# Side-chain swaps at the interface of a minibinder and a MutT-like protein

The starting design is a helical, 75-residue minibinder that rests on its target, a MutT-like protein, mainly through its third and fourth helices. All structures and binding outcomes described here are computed, not measured.

Target sequence: MLLYMSQPQEATSPPLHSVSVAGVVVREDGRLLAIRRADNGTWELPGGVLELDETPETGVAREVWEETGIRVEVDELTGVYKNTTRGIVALVFRCKPSGGVERTSSESTAVSWLTPDEVSERMAEVYAIRLLDALDGAGPHVRSHDGKHLIPAG

Starting design: SDEEDEELVELIRYAFQNPEEYSEEELKEVMELGKDNPRAMFALFNFYYYYKRNAKTEAEKTAVRLLKAFLKRHL

Here is the predicted structure of the unmutated complex.
């Protein structure tokens, strides 16, 4: 039972990627839903691990609800972002709020609706750009980064 | 290096196959060693998926909680 992850396969298999989902929730006034992390005080968009038994859209709605108390209608994919340092591919969707009341989770100290300028000011570039990408109508965007800096398209 | 990556992945496998042998703080330290390594992160995702479905003991339930929080912080 302790061998769920096949040891021979992992030792010899090609590199694999992990998948996350996140939502850019756009309110009618143009403000964007963000959470402030409890562990380091930084701002980020709601998101999480894509679970095996859900679609990406369902996963986005679930993560937004779990982290913020906001219910959403998921619109469309607005970007794909690869963290090359961690091997994580993030699928990011634009959403609009459809109900609920803001609340924090155990992992956040604040849930707020930020202007695009506040997003640019308060979030690291590699995460802020995901929210801004959802606003420009030119998507979906495909971008890579190393956790700190965007990597130019090759 | 490939050797360092393999040692790290093996450490993660052992720790998360035997979570009862570790304190919460020790498990957190093991995960932090892997946060910037794609193979380590992949292994941690897989332990999260496995234990989310299969955790029985208190140590295993603690492991899934720690894995979920860690992975969410490093996406």
């Amino acid at each position: 039972m302790l061998l769920y992850m096949s040891q021979p396969q992992e030792a010899t298999s090609p590199p694999l990627h992990s998948v996350s989902v996140a939502g850019v929730v756009v309110r009618e006034d143009g403000r964007l839903l963000a959470i402030r992390r409890a562990d380091n005080g930084t701002w980020e968009l709601p998101g999480g691990v894509l679970e095996l038994d859900e679609t990406p859209e369902t996963g986005v709605a679930r993560e937004v609800w779990e982290e913020t108390g906001i219910r959403v209608e998921v619109d469309e994919l607005t970007g794909v972002y690869k963290n090359t340092t961690r091997g994580i591919v993030a699928l990011v969707f634009r959403c609009k709020p459809s109900g609920g009341v803001e609340r924090t989770s155990s992992e956040s100290t604040a849930v707020s609706w930020l202007t695009p300028d506040e997003v640019s000011e308060r979030m690291a570039e590699v995460y802020a750009i995901r929210l801004l990408d959802a606003l420009d109508g030119a998507g979906p965007h495909v971008r890579s980064h190393d956790g700190k800096h965007l990597i130019p398209a090759g | 290096s490939d050797e360092e990556d393999e040692e790290l992945v093996e450490l993660i496998r052992y720790a998360f196959q035997n979570p009862e042998e570790y304190s919460e703080e020790e498990l957190k330290e093991v995960m932090e060693l892997g946060k910037d390594n794609p193979r380590a992160m992949f292994a941690l995702f897989n332990f999260y998926y496995y234990y989310k479905r299969n955790a029985k003991t208190e140590a295993e339930k603690t492991a899934v909680r720690l894995l979920k929080a860690f992975l969410k912080r490093h996406l």

Binder helix 3 lays aromatic side chains across target Leu16, Val49 and Ile88, while the preceding loop meets target Thr85 and Arg86. Helix 4 pairs basic residues with target carboxylates, and the terminal Leu75 lies against target strands. Each trial modifies the template, meaning the best design so far, and is compared with it. Swaps carry forward only where stated.

## Helix 3 and the flanking charges

Trial 1 makes the swap Met41Ile, at a methionine that leans on target Arg86. The predicted effect is negative. Isoleucine touches target Ile88 instead, suggesting that the longer, unbranched methionine is better able to reach the arginine.

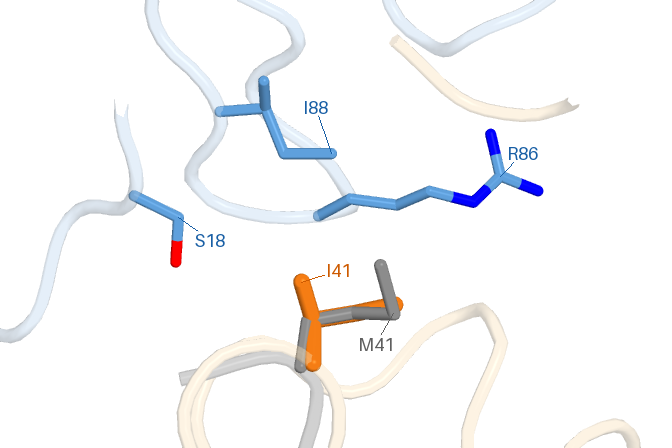
Met41Ile, with the old side chain in gray, the new one in orange and target Ser18, Arg86 and Ile88 in blue. Throughout, dashed lines are the polar contacts of just the one model drawn; the text goes by what most predictions agree on, which may be fewer bonds.

In trial 2, Pro38Glu/Lys52Tyr replaces a proline resting on target Thr85 and Arg86 and a lysine salt-bridged to target Glu51. The variant underperforms in silico. Glu38 gains a backbone hydrogen bond with Thr85, but Tyr52 only grazes Glu51, so the lost charge pair may be responsible.

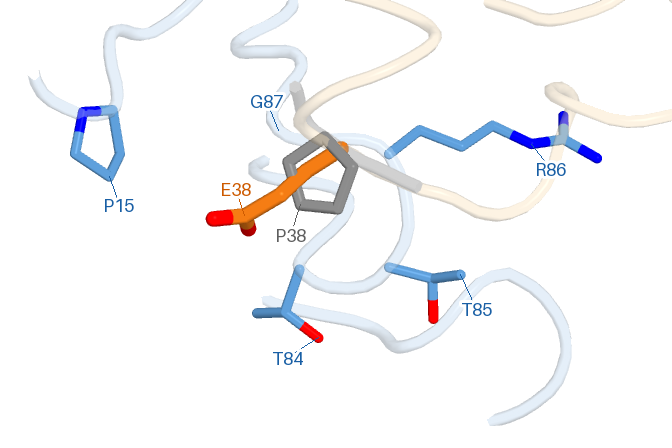
Pro38Glu beside target Thr85, Arg86 and Gly87.

Trial 3 introduces Arg13Ile/Tyr50Phe/Arg73Gln. Of the original residues, only Arg73 steadily engages the target, at Arg37 and through a salt bridge to Asp39. The design scores below the template. Gln73 hydrogen-bonds to target Asn40 and Tyr127 in a shifted pose, which perhaps fails to compensate for the missing bridge.

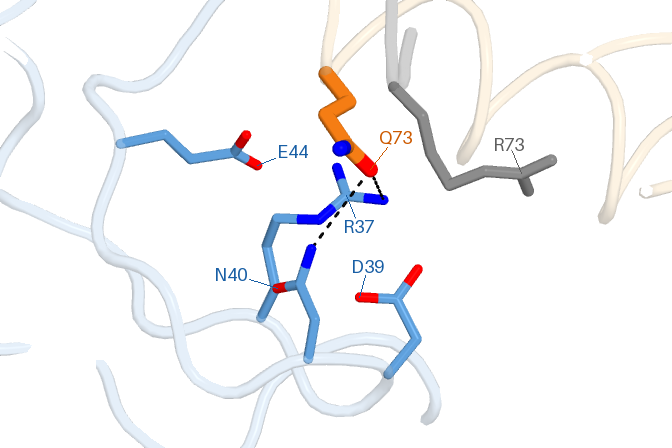
Arg73Gln among target Arg37, Asp39, Asn40 and Glu44.

Trial 4, Pro38Asp/Phe42Arg, changes the proline beside target Thr85 and Arg86 and the ring covering target Leu16. It is predicted to be neutral. The binder moves, Arg42 leaves Leu16, and Asp38 bridges to Arg86 in place of binder Asp36, so gains and losses may cancel.

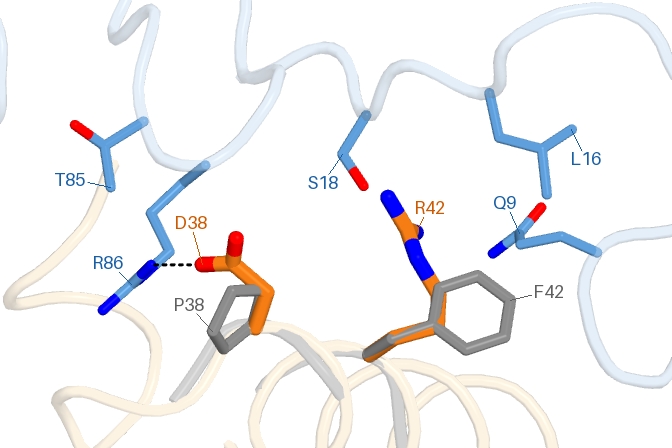
Pro38Asp/Phe42Arg near target Gln9, Leu16 and Arg86, with the old binder overlaid on the new pose.

## The aromatic face of helix 3

Trial 5 tests Phe45Trp/Tyr49Met. Phe45 sits on target Ser18, Val49 and Ile88, while Tyr49 contacts target Val49 and Leu52 and hydrogen-bonds to the Leu50 backbone. The predicted effect is strongly negative. Trp45 extends to target Val19 and Ser20, but Met49 retains only Leu52, and binder Tyr48 releases target Glu51. Broader packing apparently cannot replace the lost hydrogen bonds.

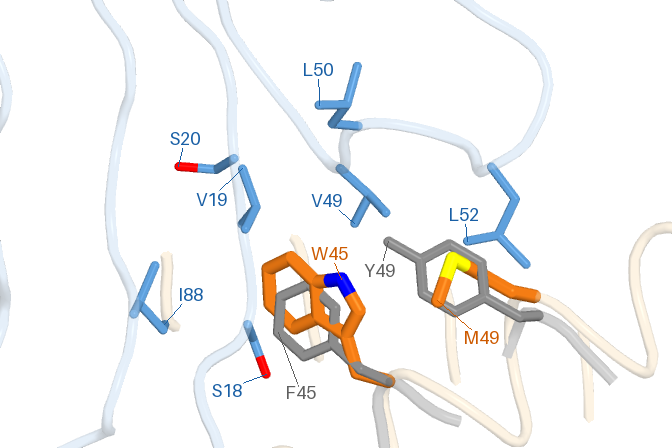
Phe45Trp/Tyr49Met against target Ser18, Val49, Leu50, Leu52 and Ile88.

Trial 6 applies Lys35Ala/Ala43Val/Tyr48Phe. The Lys35 backbone bonds to target Arg86, Ala43 has no stable partner, and Tyr48 touches target Val49 and hydrogen-bonds to Glu51. The result is a poorer predicted binder. Ala35 preserves the backbone bond, but Phe48 loses Glu51 and the pose changes, pointing to the missing hydroxyl as a possible cause.

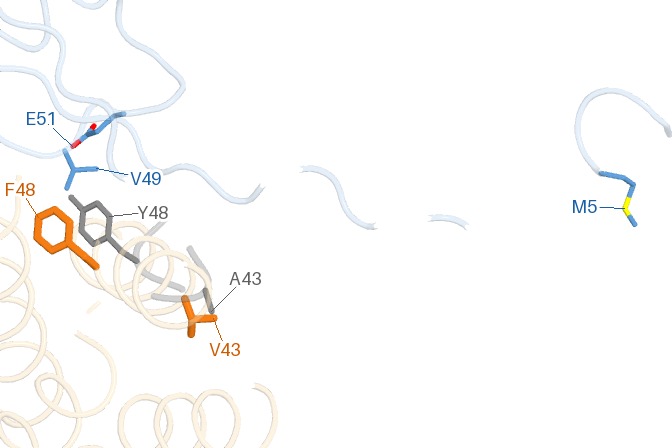
Tyr48Phe and Ala43Val with target Met5, Val49 and Glu51.

Trial 7, Asn46Gln, lengthens a side chain with no persistent target contact. It outperforms the template in silico and is carried forward. Gln46 has no steady partner either. Binder Phe42 gains target His17 and Pro38 loosens from target Thr85, but these contacts do not clearly explain the improvement.

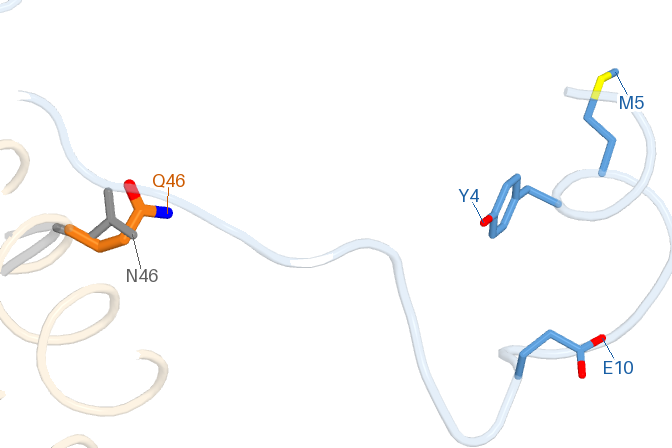
Asn46Gln with target Tyr4, Met5 and Glu10.

## Helix 4, the C-terminus and their neighbors

In trial 8, Met41Phe/Phe45Met/Leu71Ser alters residues that contact, respectively, target Arg86, the Ser18, Val49 and Ile88 patch, and Val49. The variant scores far below the template. It cannot be placed reliably on the target, plausibly because so much of the nonpolar interface changes at once.

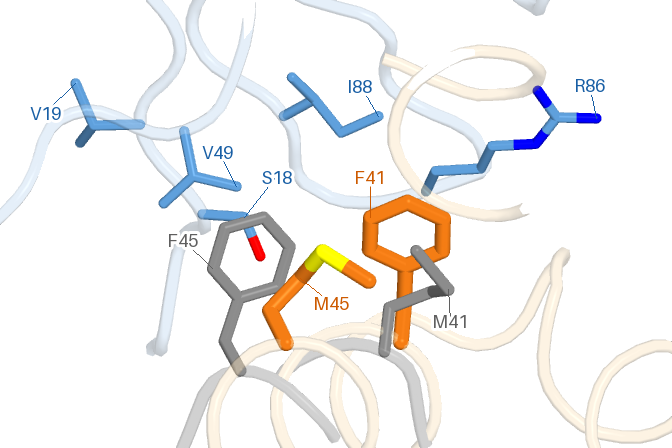
Met41Phe and Phe45Met with target Ser18, Val49, Arg86 and Ile88.

Trial 9 makes Leu71His alone, at the helix 4 contact with target Val49. This is predicted to be strongly deleterious. Again no dependable binding mode emerges, and a polar imidazole is probably a poor partner for the valine's methyl groups.

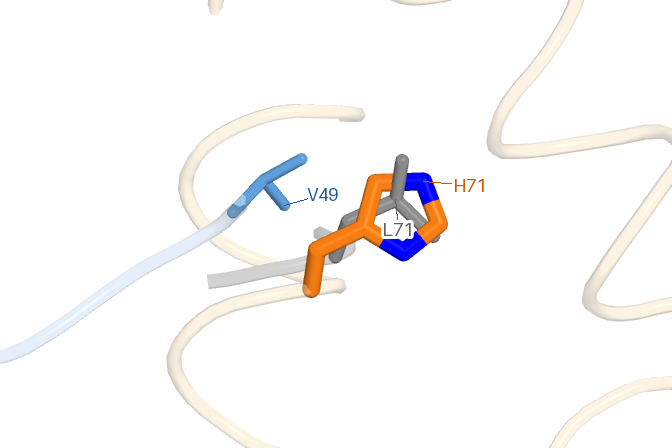
Leu71His beside target Val49.

Trial 10 combines Glu21Gly/Asp36Asn/Leu75Ser. Glu21 lacks a regular target partner, Asp36 touches target Thr85 and pairs with Arg86, and Leu75 nestles among target Ser20, Gly48, Val49 and Ile88. The design underperforms by a wide margin in silico. Ser75 abandons that patch for a backbone bond to target Arg130, while Asn36 reduces the salt bridge to a hydrogen bond. Either loss could contribute.

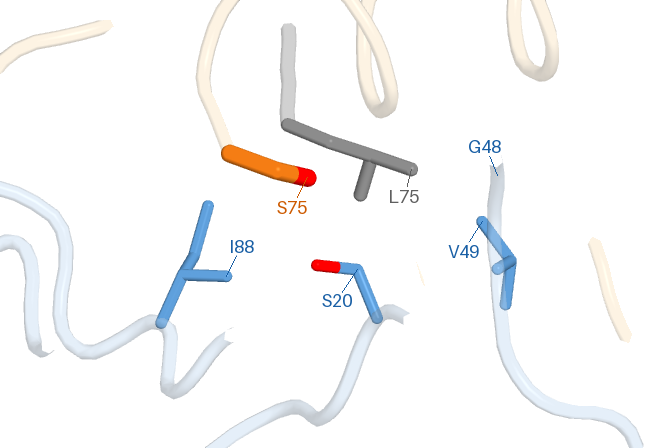
Leu75Ser with target Ser20, Gly48, Val49 and Ile88.

Trial 11, Pro38Asn/Lys52Arg, exchanges a proline now only brushing the target's Thr85 loop and the lysine paired with target Glu51. The predicted effect is negative. Asn38 contacts target Arg86 and Arg52 bridges to both Glu51 and Glu66, yet the binder shifts. The accompanying loss of its Tyr48 bond to Glu51 and its Leu71 packing may outweigh the added bridge.

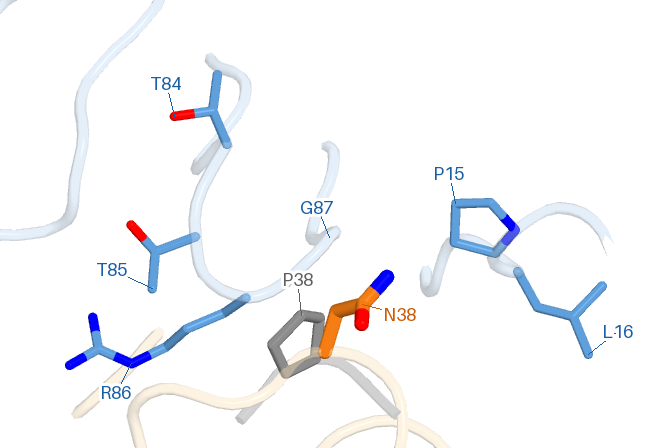
Pro38Asn near target Thr85, Arg86 and Gly87.

Trial 12 introduces Lys35Gln/Leu71Val/His74Phe, where Lys35 and His74 make backbone bonds to target Arg86 and Leu71 meets target Val49. This gives a much poorer predicted binder. In the altered pose Gln35 keeps its bond, Phe74 retains only packing, and Val71 loses contact. As in trial 9, position 71 seems to need leucine's nonpolar reach, although it is not isolated here.

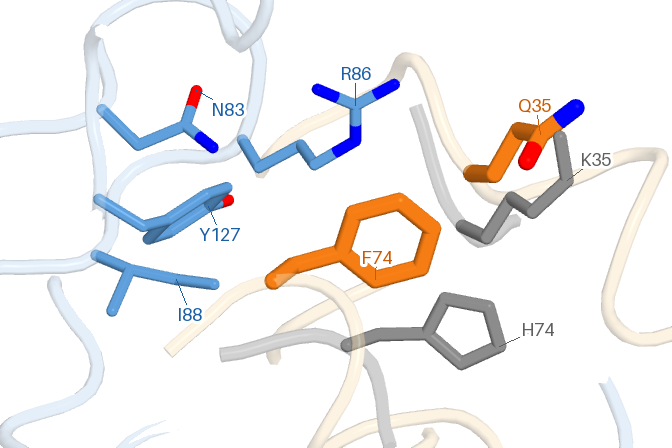
His74Phe and Lys35Gln with target Asn83, Arg86, Ile88 and Tyr127.

Trial 13, Arg73Asp, reverses the charge of a residue that lies along target Arg37 and pairs with Asp39. It scores far below the template. Asp73 forms a salt bridge with Arg37, but Asp39 is released and helix 3 loses contacts as the binder repositions. Arginine's packing and pairing thus appear to matter more than repulsion from Arg37.

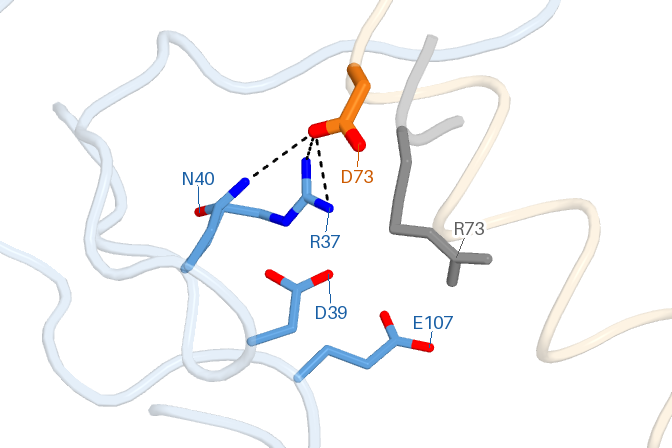
Arg73Asp among target Arg37, Asp39, Asn40 and Glu107.

## Along helix 3 and the target's Arg86 loop

Trial 14 tests Arg13Glu/Phe42His/His74Asn. Arg13 makes no lasting contact, Phe42 covers target Leu16 and His17, and His74 engages target Arg86. The combination is predicted to be beneficial and becomes the template. His42 keeps Leu16, and Asn74 preserves both the packing and the backbone bond with Arg86. With no new contact, the gain is unexplained and cannot be assigned to one swap.

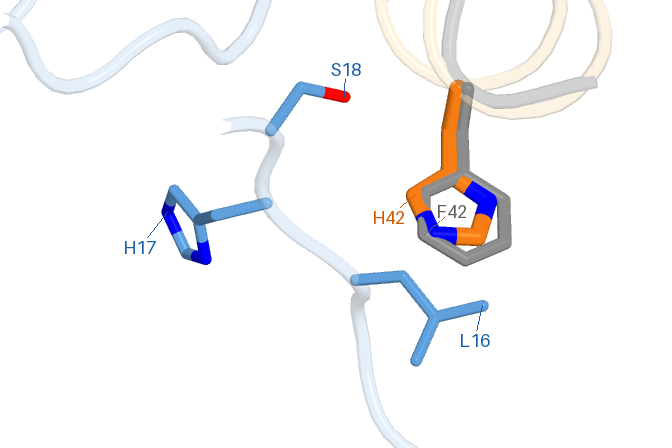
Phe42His beside target Leu16, His17 and Ser18.

In trial 15, Phe47Lys/Tyr48Val replaces a phenylalanine without a steady target partner and the tyrosine spanning target Val49 and Glu51. The predicted effect is large and negative. The pose moves and Val48 scarcely reaches Glu51, consistent with a need for tyrosine's length and hydroxyl, though Lys47 may also contribute.

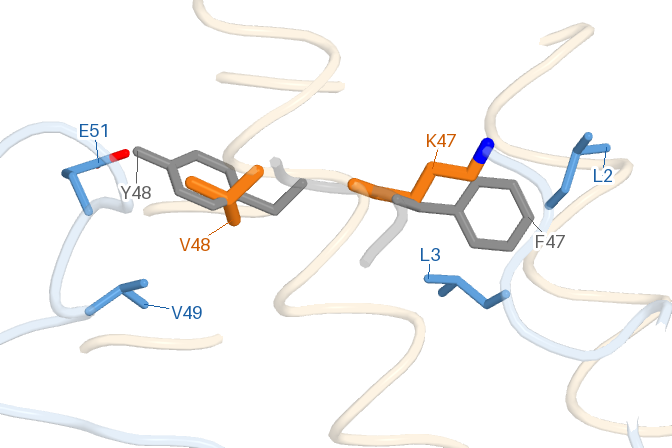
Phe47Lys/Tyr48Val with target Leu2, Leu3, Val49 and Glu51.

Trial 16 applies Phe45Tyr/Tyr48Glu/Tyr50Leu, changing two rings that rest on target Val49 and a third with no stable contact. The variant falls far short of the template in silico. Its placement is too uncertain to assign contacts. Glu48 might repel target Glu51, and the Tyr45 hydroxyl could be costly to bury.

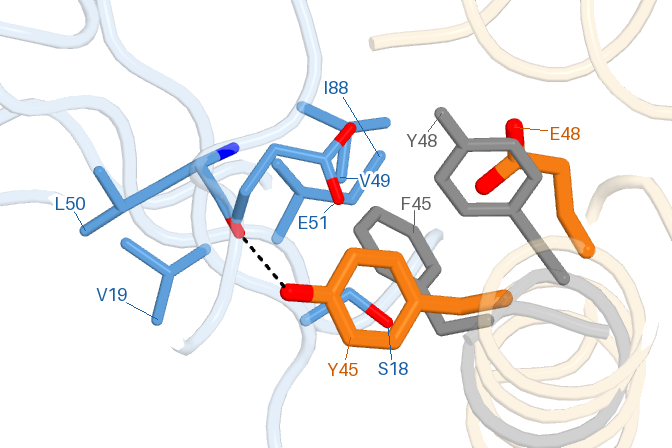
Phe45Tyr and Tyr48Glu with target Ser18, Val49, Glu51 and Ile88.

Trial 17, Pro19Val/Pro38Ala, replaces a loop proline with no consistent target contact and the helix 3 proline touching target Arg86. The design scores above the template, and both swaps are kept. Val19 remains unengaged, whereas Ala38 holds Arg86 and adds a backbone-to-backbone hydrogen bond with target Thr85, possibly through the amide hydrogen that proline lacks. Glu38 also bonded to Thr85 in trial 2, where replacing Lys52 may have masked a benefit, but neither trial isolates position 38.

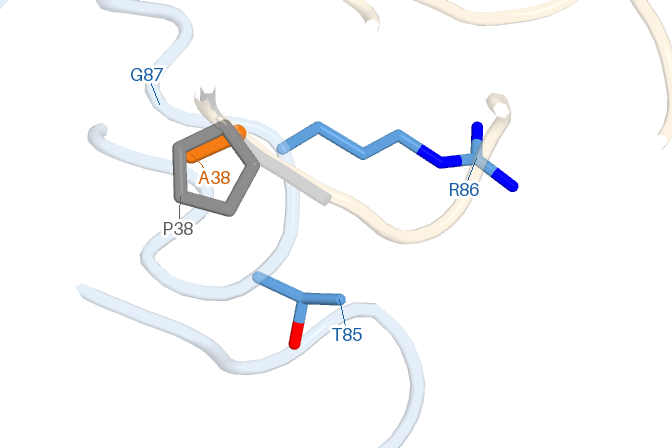
Pro38Ala against target Thr85, Arg86 and Gly87.

## The interface as a whole

The best design carries Arg13Glu/Pro19Val/Pro38Ala/Phe42His/Asn46Gln/His74Asn. It is a far better predicted binder than the start, with a confidently modelled interface.

Final design: SDEEDEELVELIEYAFQNVEEYSEEELKEVMELGKDNARAMHALFQFYYYYKRNAKTEAEKTAVRLLKAFLKRNL

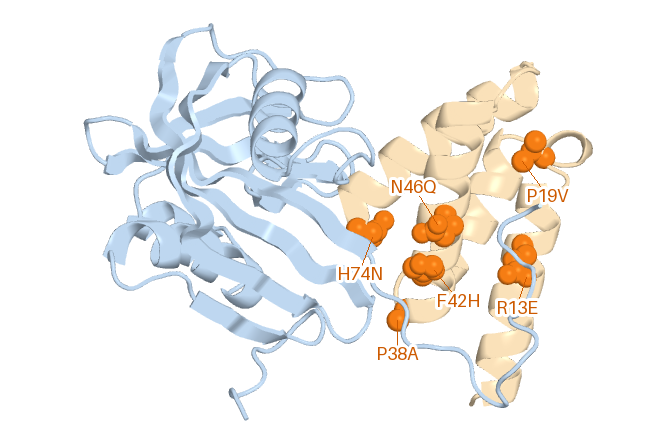
The final complex, with the target in pale blue, the binder in pale orange and side chains that differ from the start as orange spheres.

The predictions favor a nonpolar center, with binder Phe45, Leu71 and Leu75 covering the target surface around Val49 and Ile88. Beside it they favor tyrosines at binder positions 48 and 49, which combine packing with hydrogen bonds to target Glu51 and the Leu50 backbone. Complementary charges surround this center: binder Lys52 meets target Glu51, binder Lys68 and Lys72 meet the target's Glu63, Glu66 and Glu67 cluster, binder Arg73 meets target Asp39 and Glu107, and binder Asp36 meets target Arg86.

Around Arg86, the preferred designs keep a flexible Met41 and backbone hydrogen bonds, while the edge of the interface accepts Ala38, His42, Gln46 and Asn74. Although much of the evidence comes from combined swaps, the predictions argue against shorter or polar replacements for the leucines, changes to the central aromatic rings, removal of the positive charge at binder position 52 or 73, and new salt bridges that come at the expense of existing packing.